The target is a histidine kinase from Geobacteraceae, with this sequence: MGRTEGEHALKDPKNITRSRLLIAEDDPMLRQIMGIILRRDNYDIDFAENGQVAVEMWEKGGYDLILMDVQMPWLNGLNATAAIREKEHSHGGHTPIIAMTAHSLQEDRQRCLAAGMDACLSKPLDLKESRQVIQEMLYQAKVEEEIG

The starting design is a 64-residue minibinder: MTREERLAALEEELERKLQQLIVEYRRLRREFSGDSKAFKALVKVYREQARAYEKLLDKYDRAR

The binder lays two helices across a hydrophobic patch formed by the target's Met29, Ile33, Ile36, Ile37 and Leu127. Around it lie the target's acidic Asp26 and Asp27, basic Arg40 and Arg131, and a loop running from Lys123 to Asp126. All structures and outcomes here are computed predictions, untested by experiment.

## Variant 1: E12D+R47Y

The binder's Glu12 forms a salt bridge with the target's Lys128, and Arg47 rests against Met29. With these changes, predicted affinity falls. Tyr47 touches Met29 and Gln32, while Asp12 pairs with Arg40. That arginine loses the binder's Leu57 and Asp61, which may outweigh the gains.

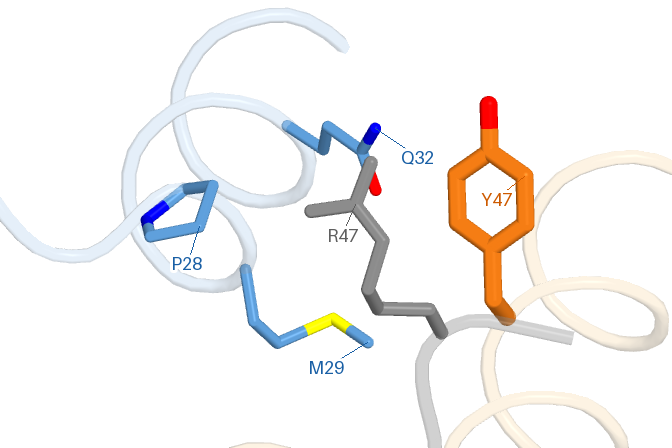
R47Y near the target's Pro28, Met29 and Gln32, with the old side chain gray, the new one orange and target residues blue. Each close-up shows one of several predicted models, with close polar atoms joined by dashes; the text goes by what most predictions agree on, which may be fewer bonds.

## Variant 2: Q19H+R51N

The binder's Gln19 hydrogen-bonds to the backbone of the target's Leu125 and Leu127, while Arg51 only grazes Gln32. Predicted affinity is far lower, and no reliable bound structure emerges. A rigid histidine ring may be unable to reproduce glutamine's pair of bonds.

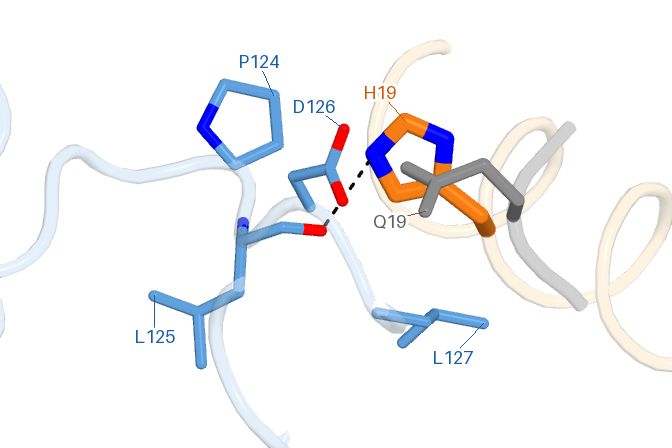
Q19H beside target residues Pro124 to Leu127.

## Variant 3: I22L+Y46W+A50K

The binder's Ile22 sits against the target's Ile33, Pro124 and Leu127, Tyr46 against Met29, and Ala50 against Gln32. Predicted affinity falls sharply, leaving the placement uncertain. The larger side chains at 46 and 50 could crowd the interface.

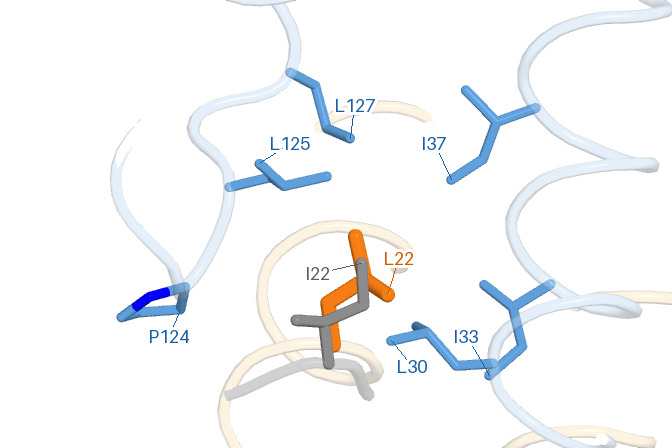
I22L among the target's Leu30, Ile33, Pro124 and Leu127.

## Variant 4: E15D+Y46N+R47A

The binder's Glu15 lies along the target's Ile37, Leu127 and Lys128 and pairs with Arg131. Tyr46 and Arg47 both cover Met29. Again predicted affinity is much lower, without a dependable structure. All three replacements are smaller, so lost reach and packing are plausible causes.

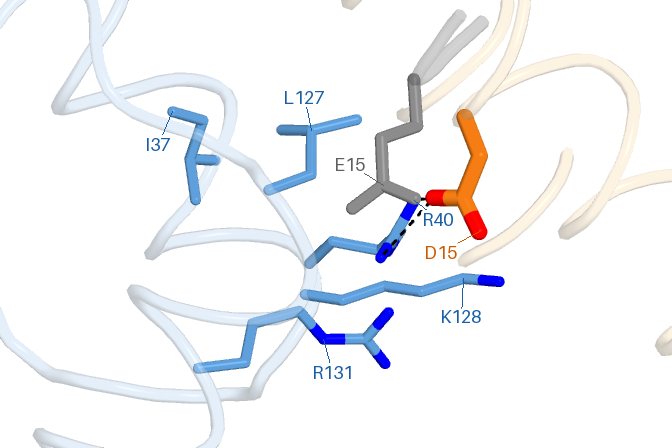
E15D near the target's Ile37, Leu127, Lys128 and Arg131.

## Variant 5: E15D+A50Q

This variant shortens Glu15, the partner of the target's Arg131, and enlarges Ala50, next to Gln32. Predicted affinity falls steeply, and the binder has no clear position. Aspartate may be too short for the salt bridge, or glutamine too large for its space.

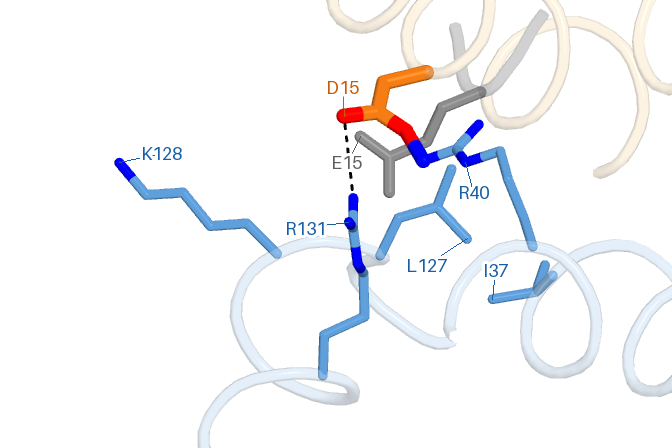
E15D with the target's Arg40, Lys128 and Arg131.

## Variant 6: Y46E+E54D+L57F

The binder's Tyr46 touches the target's Met29, Glu54 meets Ile36 and pairs with Arg39, and Leu57 contacts Ile36 and Arg40. The result is far lower predicted affinity and no trustworthy complex. A charge beside methionine, a shorter acid and a bulky ring could each disturb the second helix's fit.

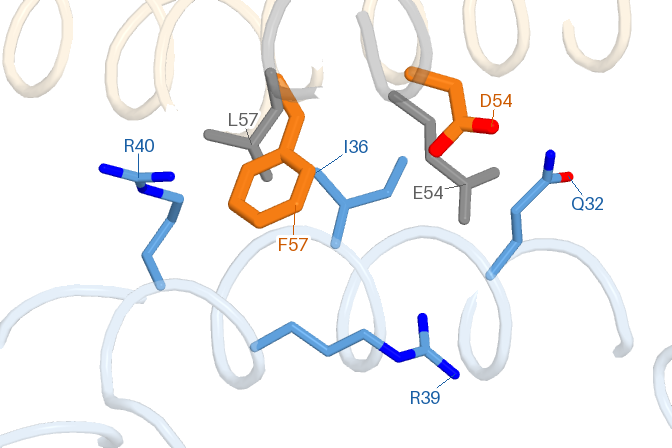
L57F and E54D laid onto the earlier design's pose, near the target's Ile36, Arg39 and Arg40.

## Variant 7: I22L+D35G+R47S

The binder's Ile22 contacts the target's Ile33, Pro124 and Leu127, Arg47 contacts Met29, and Asp35 sits in the connecting loop with no lasting target contact. Predicted affinity rises substantially, and this becomes the running best.

Leu22 trades Pro124 for Leu30, and Ser47 hydrogen-bonds to Gln32 through both backbone and side chain. Elsewhere, the binder's Glu15 gains a salt bridge with Arg40. Leucine may suit the hydrophobic patch, and a small serine may let the second helix settle, though neither is tested alone. In hindsight, variant 3 probably suffered from its other changes.

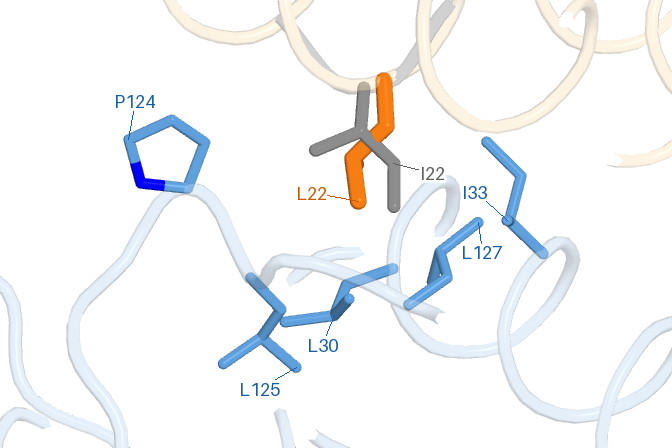
I22L beside the target's Leu30, Ile33, Pro124 and Leu127.

## Variant 8: F39Y+Y46H

The binder's Phe39 has no regular target partner, while Tyr46 leans on the target's Met29. Predicted affinity is lower than in the running best. His46 still touches Met29 and Tyr39 brushes Pro28, but the binder's Glu15 loses Arg40. The more polar histidine may be a poorer cover for methionine.

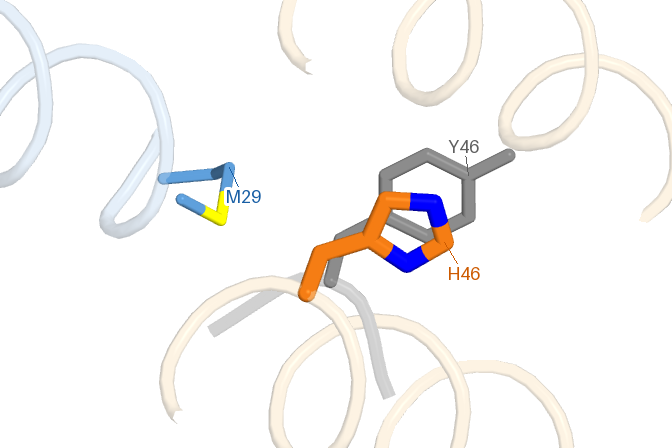
Y46H next to the target's Met29.

## Variant 9: Y25W+Y46H+Q49K

The binder's Tyr25 hydrogen-bonds to the target's Asp27 and, like Tyr46, touches Met29. Gln49 makes no persistent contact. Predicted affinity falls a long way, and no convincing complex forms. Replacing both rings around Met29 at once may disrupt their joint fit.

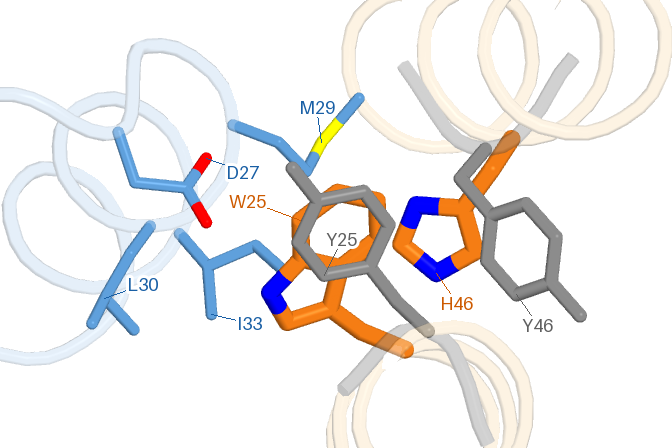
Y25W and Y46H around the target's Asp27 and Met29.

## Variant 10: E11V+Q49K

The binder's Glu11 forms a salt bridge with the target's Arg40, and Gln49 has no steady partner. Predicted affinity is higher, so both changes enter the running best. Val11 only skims Arg40 and Lys49 gains no contact, which leaves the rise unexplained. The lost bridge may be dispensable because the binder's Glu15 and Asp61 also pair with Arg40.

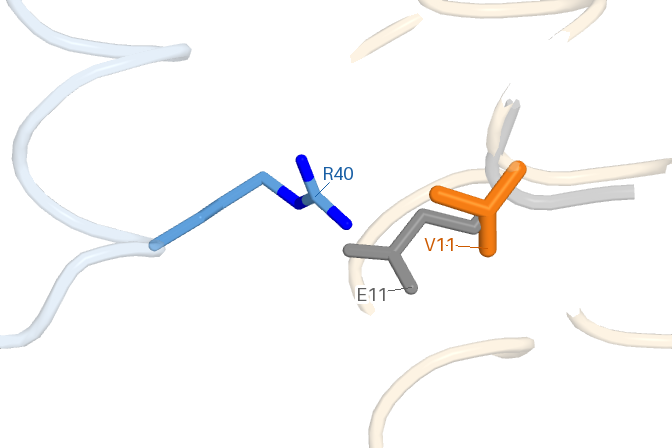
E11V beside the target's Arg40.

## Variant 11: Y25W+G34K+V43L

The binder's Tyr25 meets the target's Asp27 and Met29, Val43 touches Pro28 and Met29, and Gly34 is a loop residue without a partner. Predicted affinity rises, and all three changes carry forward.

Trp25 keeps the hydrogen bond to Asp27, Leu43 keeps valine's contacts, and Lys34 adds a salt bridge to Asp26. The new charge pair and larger hydrophobic side chains may each help. Since Trp25 and Lys49 are both present here, His46 looks the likelier problem in variant 9.

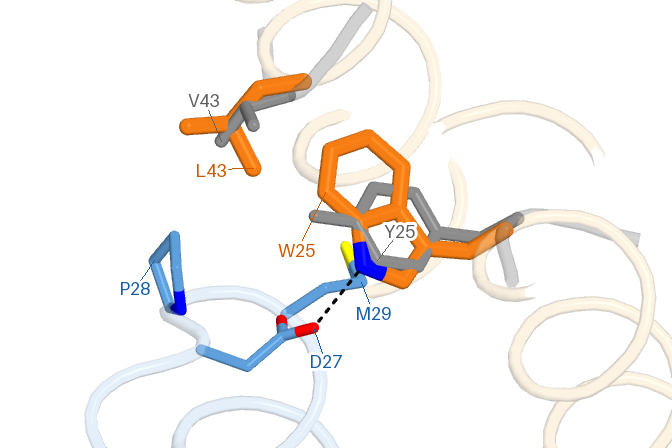
Y25W and V43L by the target's Asp27, Pro28 and Met29.

## Variant 12: K34L+R51S+E54L

The binder's Lys34 pairs with the target's Asp26, Arg51 lightly touches Gln32, and Glu54 lies against Ile36. Predicted affinity falls. Ser51 gains a hydrogen bond to Gln32 and Leu54 retains Ile36, but Leu34 holds no target contact. Losing the Asp26 salt bridge is a likely cost.

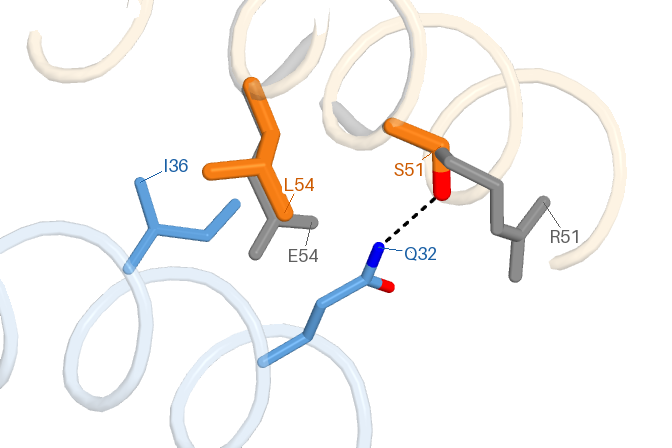
E54L and R51S near the target's Gln32 and Ile36.

## Variant 13: V11W+L22I+V23P

The binder's Val11 grazes the target's Arg40, Leu22 contacts Leu30, Ile33 and Leu127, and Val23 touches Pro124. Predicted affinity is much lower. Trp11 reaches Ile37, Arg39 and Arg40, and Ile22 keeps leucine's partners, but both Pro23 and the binder's Arg26 lose hold of the target's loop. Proline cannot donate a backbone hydrogen bond and probably distorts the first helix.

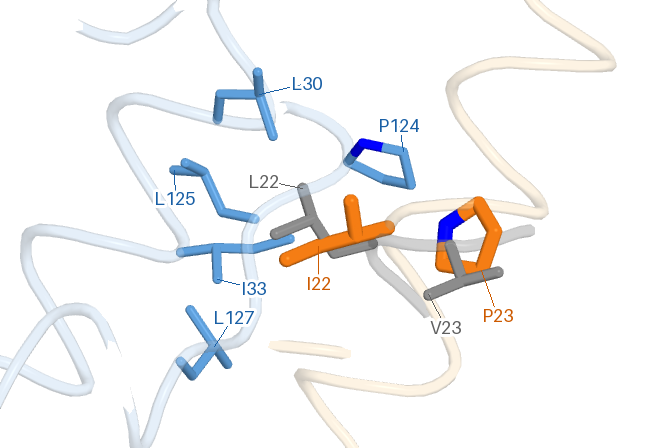
L22I and V23P near the target's Leu30, Ile33, Pro124 and Leu127.

## Variant 14: Y46I+A50L+D61V

The binder's Tyr46 now just brushes the target's Met29, Ala50 lightly touches Met29, Gln32, Ile33 and Ile36, and Asp61 pairs with Arg40. Predicted affinity falls heavily. Ile46 and Leu50 make fuller contact with those same partners, but Val61 cannot form a salt bridge, and the binder's Lys34 loses Asp26. Extra bulk may be levering the second helix out of place.

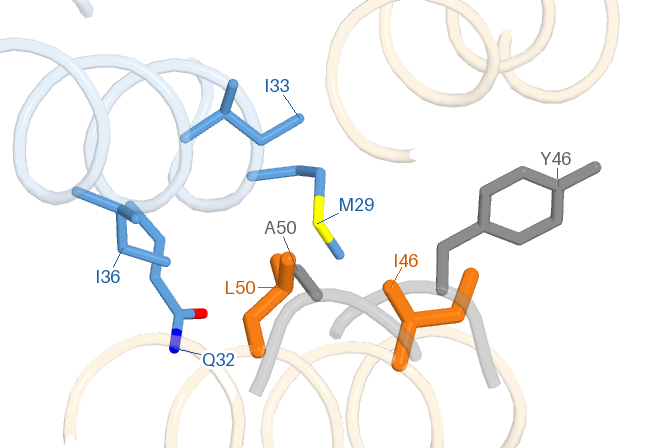
A50L and Y46I against the target's Met29, Gln32, Ile33 and Ile36.

## Variant 15: L18I+Q19H+L21M

The binder's Leu18 spans the target's Ile33, Ile36 and Ile37, Gln19 bonds to the Leu125 and Leu127 backbone, and Leu21 touches Ile33. Here predicted affinity is lower. Met21 keeps its contact, but Ile18 swaps Ile36 and Ile37 for Leu127. His19 touches Pro124 and retains only the Leu125 bond, supporting the reading of variant 2.

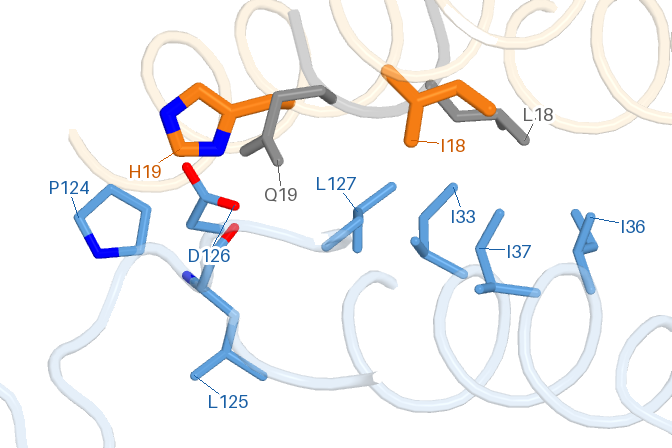
Q19H and L18I near the target's Ile33, Ile36, Ile37, Leu125 and Leu127.

## Variant 16: R26D+F32Y+S33P

The binder's Arg26 rests against the target's Lys123 and Pro124, while Phe32 and Ser33 have no stable partners. Predicted affinity is essentially unchanged, and the running best stays. Asp26 in the binder keeps only the Pro124 contact, and the new loop residues gain none. Charge at this position seems to matter little.

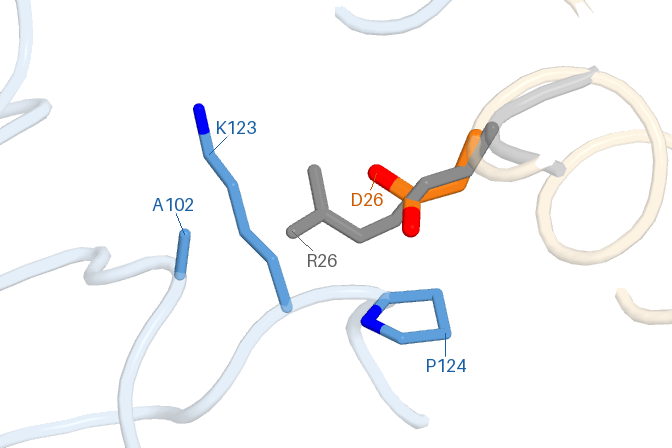
R26D beside the target's Ala102, Lys123 and Pro124.

## What this target wants

The best design is variant 11, carrying E11V+I22L+Y25W+G34K+D35G+V43L+R47S+Q49K. Its interface is confidently modelled, and its predicted affinity is far higher than the starting design's.

Final sequence: MTREERLAALVEELERKLQQLLVEWRRLRREFSKGSKAFKALLKVYSEKARAYEKLLDKYDRAR

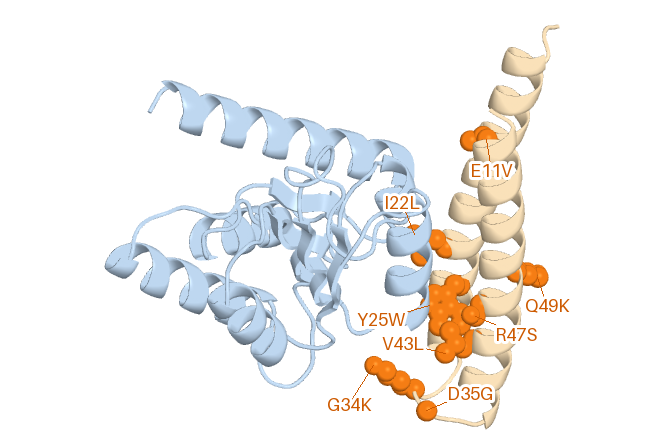
The final complex, with the target pale blue, the binder pale orange and side chains that differ from the start as orange spheres.

The predictions favor leucines at binder positions 18, 21 and 22 over the patch around the target's Ile33, with Trp25 and Leu43 covering Met29. They also favor specific polar partners: the binder's Gln19 for the target's loop backbone, Ser47 for Gln32, Trp25 and Arg29 for Asp27, and Lys34 for Asp26. At the basic end, the binder's Glu15 bridges Arg40 and Arg131, with Asp61 also meeting Arg40.

The predictions argue against shortening the binder's Glu15, putting histidine at 19 or proline at 23, enlarging Ala50, or replacing Tyr46. Because changes always came in groups, the firmest warnings are those that recur, at positions 15, 19, 46 and 50.